# Minibinder variants against the repressor RghR

The target was the HTH-type transcriptional repressor RghR from Clostridia: MASIGQIIREYREKHGLSLREFAQKAGLSHAYIDKLENGFDPVTKKPVTPTLRTIELLAQAMEMTPEEIMSAAGYISNSSKKEKQHDEATRLFARLSGLTPEGREKVLRELEWIEELERKRFLERKKKQNQEKN

The starting binder was a 92-residue minibinder: GEEVVIIVRRDEDGNVTVFVLVVRPRDGVVTLLAPSSVTIPADPDPNTDDGERVAFARYVDENGNTISLFVVVRLREDGRVTTTIKQRVKPP

This is the structural model for those sequences.
Amino acid sequence: MASIGQIIREYREKHGLSLREFAQKAGLSHAYIDKLENGFDPVTKKPVTPTLRTIELLAQAMEMTPEEIMSAAGYISNSSKKEKQHDEATRLFARLSGLTPEGREKVLRELEWIEELERKRFLERKKKQNQEKN
Amino acid sequence: GEEVVIIVRRDEDGNVTVFVLVVRPRDGVVTLLAPSSVTIPADPDPNTDDGERVAFARYVDENGNTISLFVVVRLREDGRVTTTIKQRVKPP
Repeated sequence: MASIGQIIREYREKHGLSLREFAQKAGLSHAYIDKLENGFDPVTKKPVTPTLRTIELLAQAMEMTPEEIMSAAGYISNSSKKEKQHDEATRLFARLSGLTPEGREKVLRELEWIEELERKRFLERKKKQNQEKN
Repeated sequence: GEEVVIIVRRDEDGNVTVFVLVVRPRDGVVTLLAPSSVTIPADPDPNTDDGERVAFARYVDENGNTISLFVVVRLREDGRVTTTIKQRVKPP
């Protein structure tokens, strides 16, 4: 399995580039490239996830397409938890697809109502978290 | 043709997972071509996480074109999830 960080490191080493040289080539900070290569921010200990713009800049710097980076780095599933979440969503969609158009519309309307309720609960949780931290 | 289905799931810990499913409904049968998902954590890194995730899905359409989807996902302050789909097409 390759990560975006592994792809960057392999490119740099193949072409004899330092972190600073590659960062200059990509138009990104060398500290950010270091975080991408390691996969996490060493201060916060949290994963580093690039934006689409960053992916585009990396692709240009490495003479790749953004599709090639994403295909090499992120779309070979290696997590059984992630695969189970995809399977659950797929089964749910298959069940909805087996309904009549009227039945599907009825279920989707109820789903929209539930999603709005859950969005409100999510906002209430975030407000409560912020109050407890203050 | 092919359809892109987006499903948002919010868990008890405040994480938000966005599923991107590419499906092909045909003759009463629905085929899943490409699943993808991204998760926005409840406690994002304020220094390096700007709230954006990119879900990537890739499939071959009925004409033989390779379709790459970059689904840019953002969690808004009001809790809504917004998506923007960028598509790239590579002929056979």

The site was mostly helical, and the binder met it mainly with its β-strands. Binder Val54, Phe56, Phe70 and Val72 covered a patch formed by target Leu52, Pro66, Glu67 and Met70. A second group, including binder Phe19, Leu21, Val23 and Val30, lay along target residues Gln85 to Phe93. Elsewhere, binder loops reached target Lys46 and Arg119.

All structures and effects on binding described here were computed, and none was tested experimentally. Each trial was compared with the parent sequence, meaning the best design up to that point.

## 1. R10K+E77M

R10K+E77M underperformed the parent sequence in silico and was dropped. Binder Arg10 had rested against target Glu118 and Arg119, whereas lysine only grazed Glu118. Loop position 77 stayed peripheral with either residue, and the backbone hydrogen bond from binder Asp78 to target Arg119 disappeared. Neither change could be blamed alone.

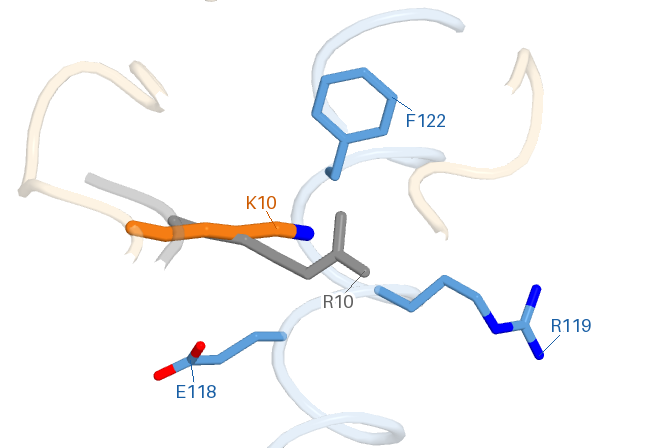
R10K beside target Glu118, Arg119 and Phe122, with the old side chain gray, the new one orange and target residues blue. Only one of the repeated predictions is pictured each time, with dashes for its possible hydrogen bonds; the description keeps to bonds found in a majority of the models.

## 2. I7S

I7S was predicted to be deleterious. Binder Ile7, on the first strand, had made only marginal contact with target Ala89, yet the serine variant could not be placed reliably. Losing a hydrophobic, strand-favoring side chain may have unsettled the sheet.

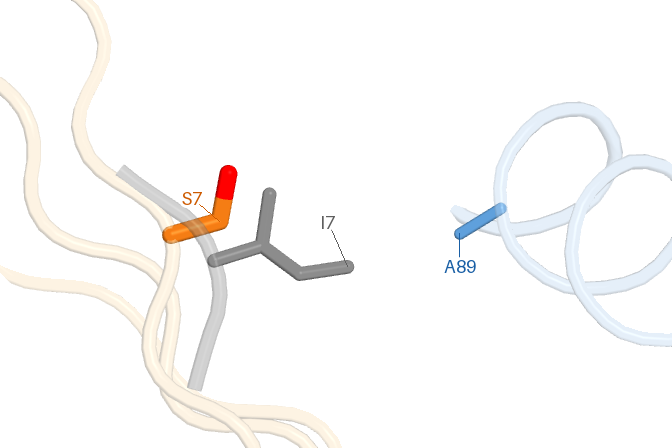
I7S near target Ala89.

## 3. S36M

S36M was predicted to be neutral and was not kept. Binder Ser36 had brushed target His86, and methionine formed a backbone hydrogen bond to it. The larger side chain apparently added little of its own.

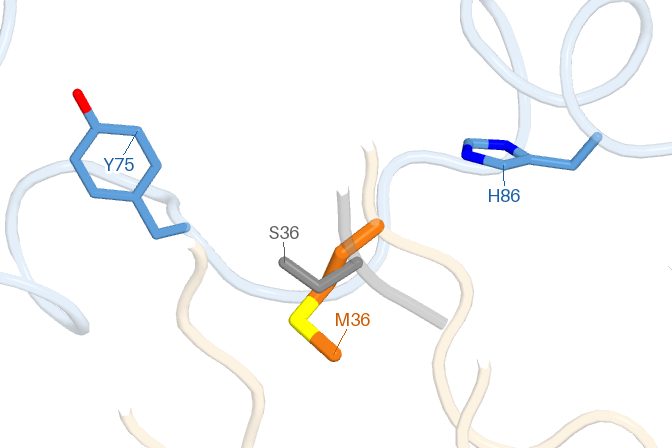
S36M with target Tyr75 and His86.

## 4. V54W

With V54W, predicted binding was far weaker. Binder Val54, on the fourth strand, had sat against target Leu52, and tryptophan left no dependable model of the complex. The indole was probably too bulky for this patch.

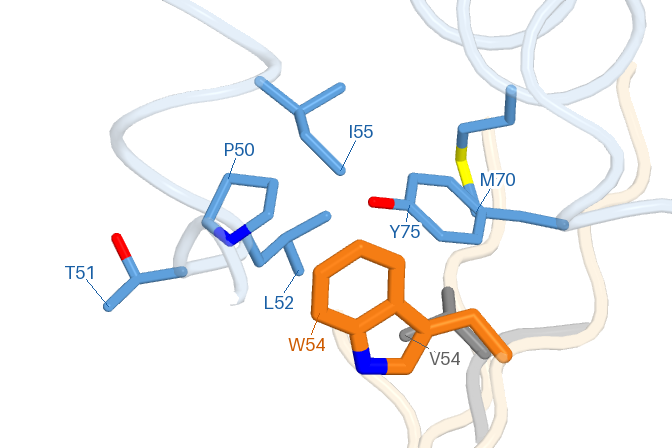
V54W among target Leu52, Ile55, Met70 and Tyr75.

## 5. V30Q

V30Q performed about as well as the parent sequence in silico and was not retained. Glutamine preserved valine's contact with target Phe93 and added a hydrogen bond to target Arg104. Binder Glu3 also gained a salt bridge to Arg104, but lost contacts with target His86 may have offset these gains.

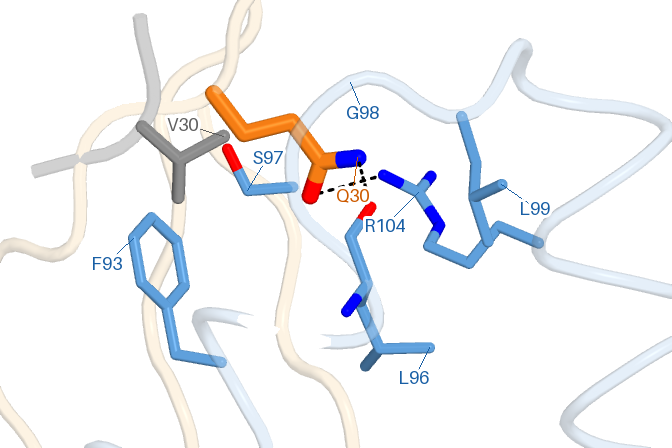
V30Q beside target Phe93, Leu96, Ser97 and Arg104.

## 6. D43A

D43A weakened predicted binding. Binder Asp43, in a loop, had held target Lys46 through a salt bridge and a backbone hydrogen bond. The alanine variant's placement was uncertain, possibly because the charge pair had helped position the loop.

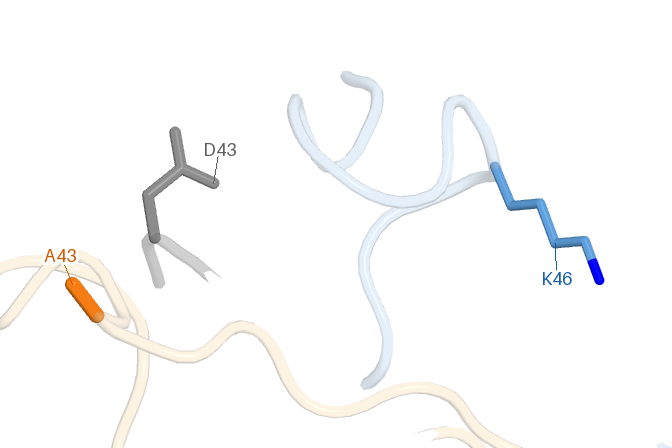
D43A near target Lys46.

## 7. N47S

N47S left predicted binding essentially unchanged, and the parent sequence stood. Binder Asn47 had skimmed target loop residues Asp41 and Thr44, and serine skimmed only Thr44. This peripheral position seemed to matter little, although contacts shifted elsewhere.

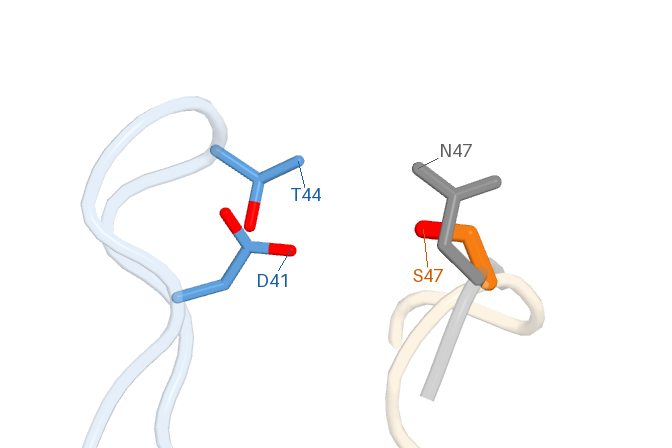
N47S with target Asp41 and Thr44.

## 8. F56M

F56M was predicted to be strongly deleterious. Binder Phe56, on the fourth strand, had lain across target Glu67 and Met70, and methionine yielded no trustworthy binding mode. As both are hydrophobic, the ring's flat, rigid shape was probably important.

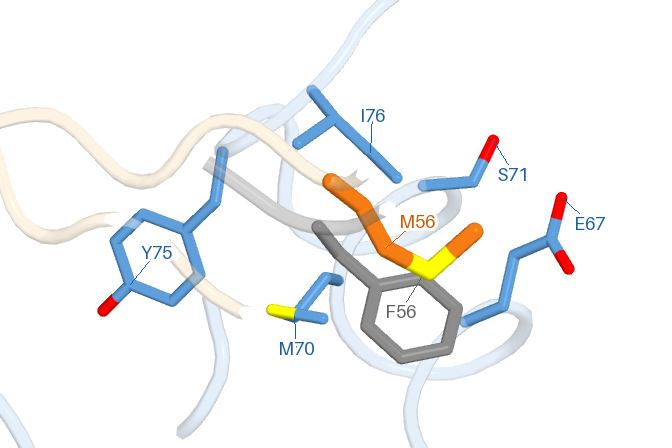
F56M among target Glu67, Met70, Ser71 and Tyr75.

## 9. V30M

V30M outperformed the parent sequence in silico and was carried forward. On the third strand, valine had reached only target Phe93, while methionine also reached Leu96, Ser97 and Arg104. Binder Glu3, Val5 and Ile7 gained contacts with target Arg104, Leu108 and Leu92, respectively. Those three had also appeared with the neutral V30Q, so methionine's broader packing was the likelier source of the gain.

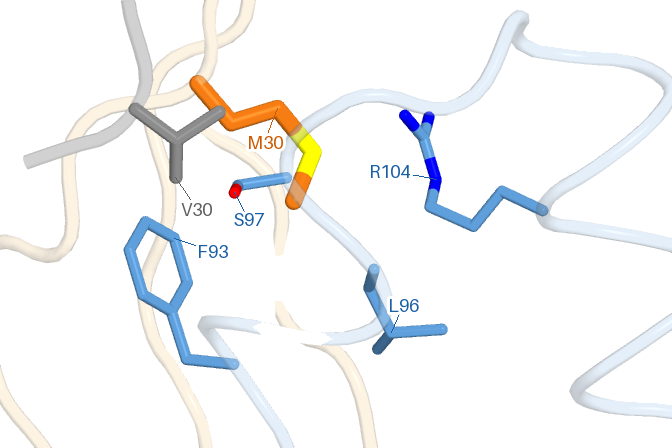
V30M beside target Phe93, Leu96, Ser97 and Arg104.

## 10. R80F

Predicted binding was weaker with R80F. In the new parent sequence, binder Arg80 on the sixth strand formed a salt bridge with target Glu116 and lay against Arg119 despite their like charges. Phenylalanine kept the Arg119 contact but lost the bridge, which apparently outweighed any relief from repulsion.

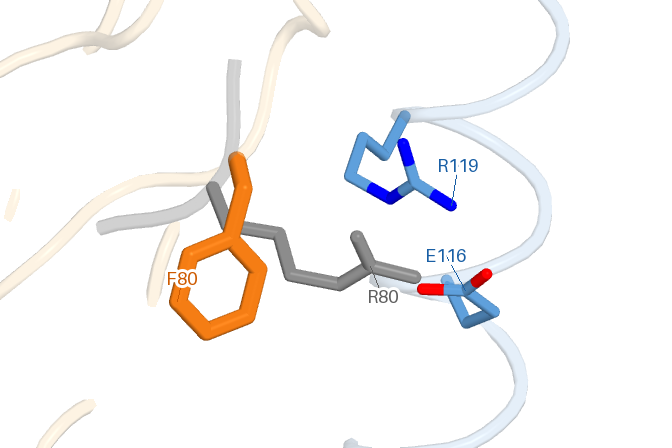
R80F with target Glu116 and Arg119.

## 11. D78P

D78P underperformed by a wide margin in silico. The loop backbone of binder Asp78 had hydrogen-bonded to target Arg119, whereas proline only grazed target Phe122 and Leu123. Binder Arg80 also lost its salt bridge, suggesting that proline's constrained backbone had reshaped the loop.

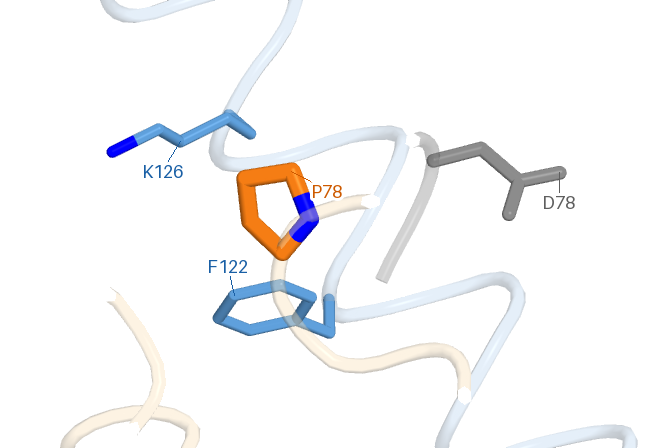
D78P near target Phe122 and Lys126, with the old binder superimposed on the new pose.

## 12. F19K

F19K made predicted binding much weaker. Binder Phe19, on the second strand, had nestled against target Glu88, Ala89 and Leu92, and the lysine variant found no reliable fit. A flexible, charged side chain was presumably a poor cover for this largely nonpolar spot.

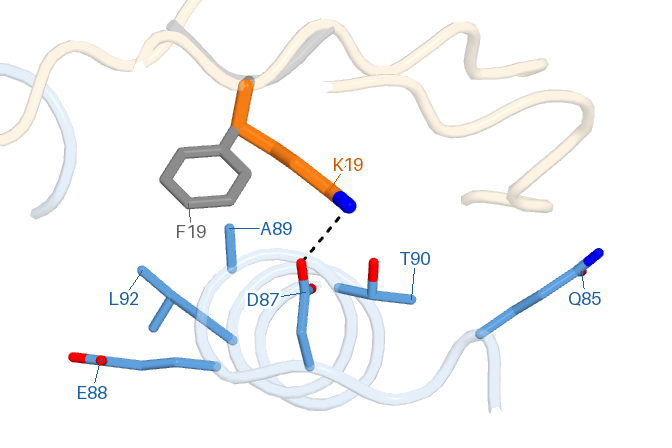
F19K among target Glu88, Ala89 and Leu92.

## 13. E3V

E3V was predicted to be highly deleterious. Binder Glu3, on the first strand, had formed a salt bridge with target Arg104, while valine made no lasting contact. Binder Val5 and Ile7 both lost target Leu108, so the bridge may have held the strand against that helix.

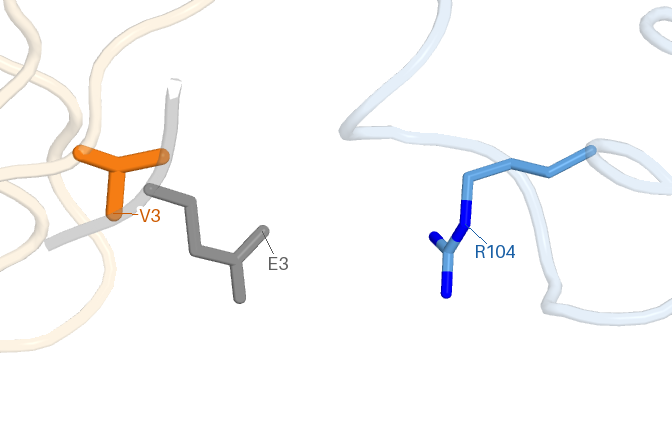
E3V near target Arg104.

## 14. R80D

R80D underperformed in silico. Aspartate might have been expected to pair with target Arg119, but it hardly reached that residue and forfeited arginine's salt bridge with target Glu116. As with R80F, the result suggested a preference for a long, positive side chain.

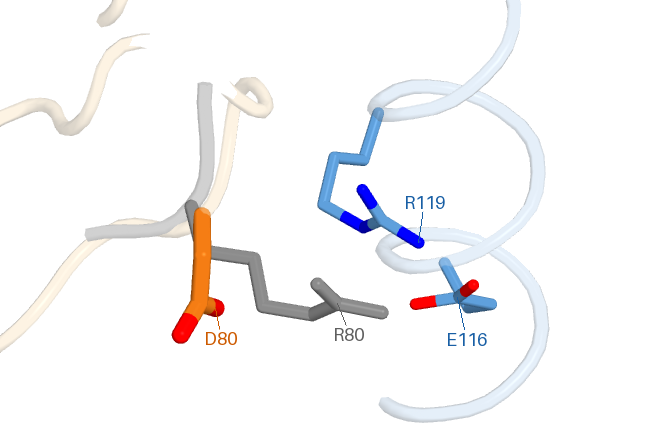
R80D with target Glu116 and Arg119.

## 15. P35I+R53H

Together, P35I+R53H were predicted to be deleterious. Binder Ile35 met target His86 as proline had, and binder His53 hydrogen-bonded to target Thr49 where arginine had leaned on it. Contacts elsewhere were both gained and lost, leaving no clear explanation and no way to separate the changes.

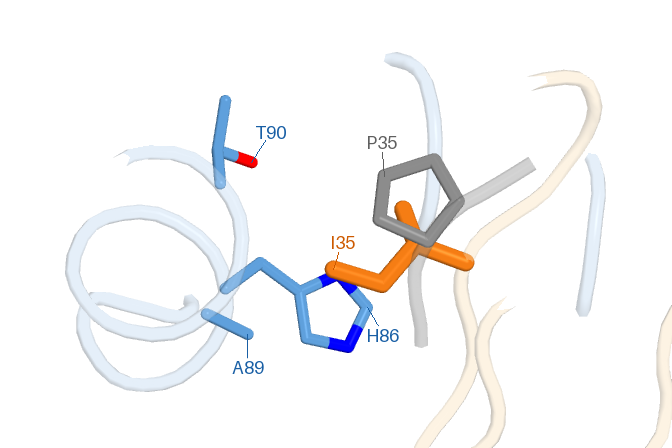
P35I beside target His86, Ala89 and Thr90.

## 16. V8R

V8R was predicted to be beneficial and joined V30M in the parent sequence. Binder Val8, on the first strand, had rested on target Glu115, whereas arginine made only glancing contact with it. The contacts did not explain the gain, though longer-range attraction to the glutamate was possible.

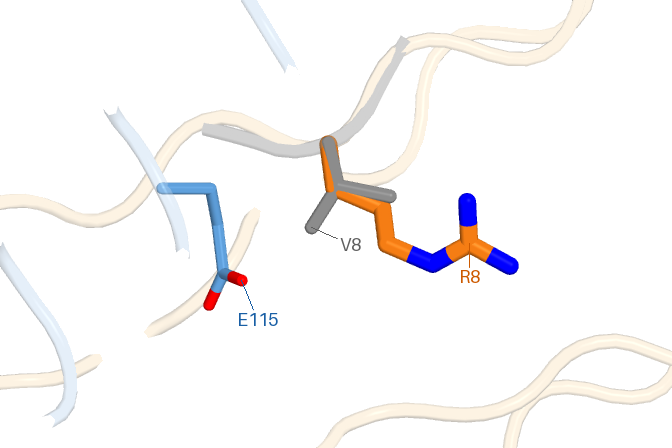
V8R near target Glu115.

## 17. K86M

Predicted binding was far weaker with K86M. Both side chains, on the sixth strand, contacted target Leu52. However, binder Val54 moved from Leu52 to target Met70, and binder Asp50 and Arg58 lost target Thr51 and Ser71, respectively. The sheet may have shifted across this patch.

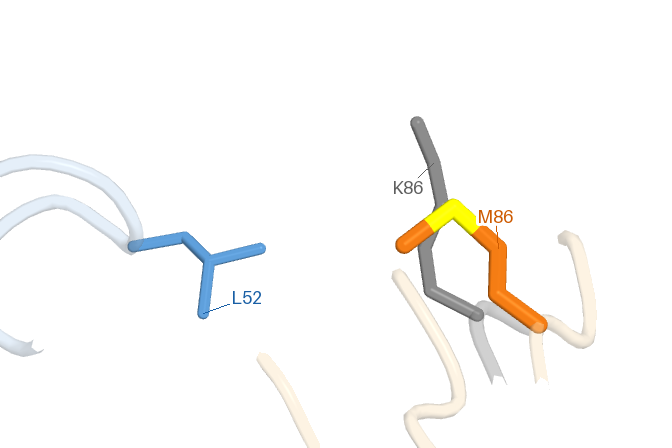
K86M beside target Leu52.

## 18. F19K

F19K, now in the parent sequence carrying V8R, again underperformed severely in silico. This time the complex could be modeled, and lysine merely brushed target Asp87 in place of the ring's contacts with Glu88, Ala89 and Leu92. The nearby acidic residues evidently did not compensate for the lost packing.

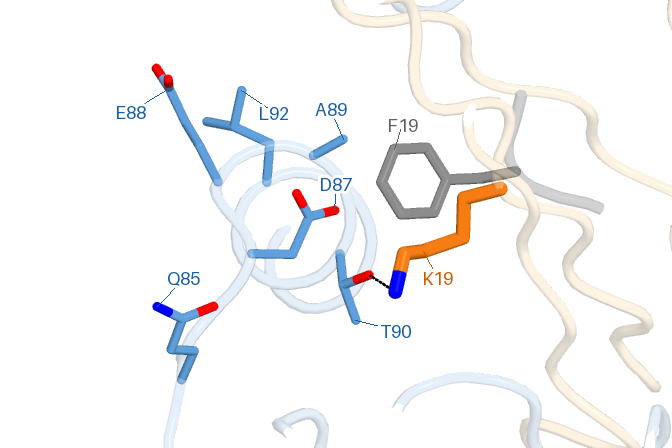
F19K with target Asp87, Glu88, Ala89 and Leu92.

## 19. V5I+R58Q

V5I+R58Q gave stronger predicted binding, and both changes were kept. Binder Ile5 retained valine's contact with target Leu108 and extended to Leu96, plausibly filling more hydrophobic space. Binder Gln58 gave up arginine's hydrogen bond to target Ser71 and only skimmed Glu67 and Ser71. Neither change was tried alone, so their contributions remained unresolved.

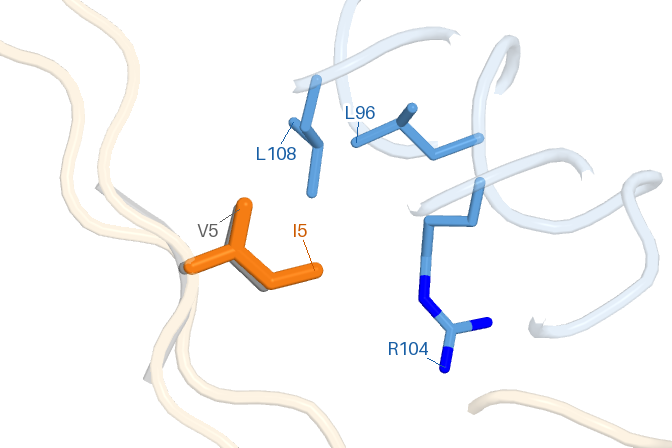
V5I among target Leu96, Arg104 and Leu108.

## The final design

The best design carried V5I+V8R+V30M+R58Q and far outperformed the start in silico: GEEVIIIRRRDEDGNVTVFVLVVRPRDGVMTLLAPSSVTIPADPDPNTDDGERVAFAQYVDENGNTISLFVVVRLREDGRVTTTIKQRVKPP

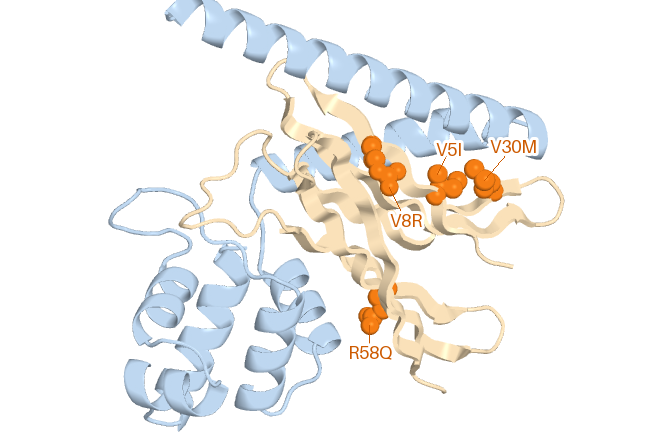
The final complex, with the target pale blue, the binder pale orange and side chains that differ from the start as orange spheres.

## What the predictions favored

The predictions favored close hydrophobic coverage of two patches. Around target Leu52 and Met70, this meant a compact valine at binder position 54 and an aromatic ring at 56, alongside Lys86 and the unvaried Phe70 and Val72. From target Ala89 to Leu108, it meant phenylalanine at binder position 19, a long nonpolar methionine at 30 and isoleucine at 7. Isoleucine at 5 was favored in combination with glutamine at 58.

Around these patches, the models preferred complementary charges: binder Glu3 facing target Arg104, binder Arg8 near target Glu115, and binder Asp43 near a target lysine (Lys46 at the start, Lys126 at the end). Arginine was also preferred at binder position 80, although its bridge to target Glu116 was absent from the final model.

The binder changes to avoid, by these predictions, were great bulk at 54, loss of the ring at 19 or 56, proline at 78, and nonpolar replacements for Glu3, Asp43 or Lys86. The changes tried at peripheral positions 36 and 47 offered no predicted advantage.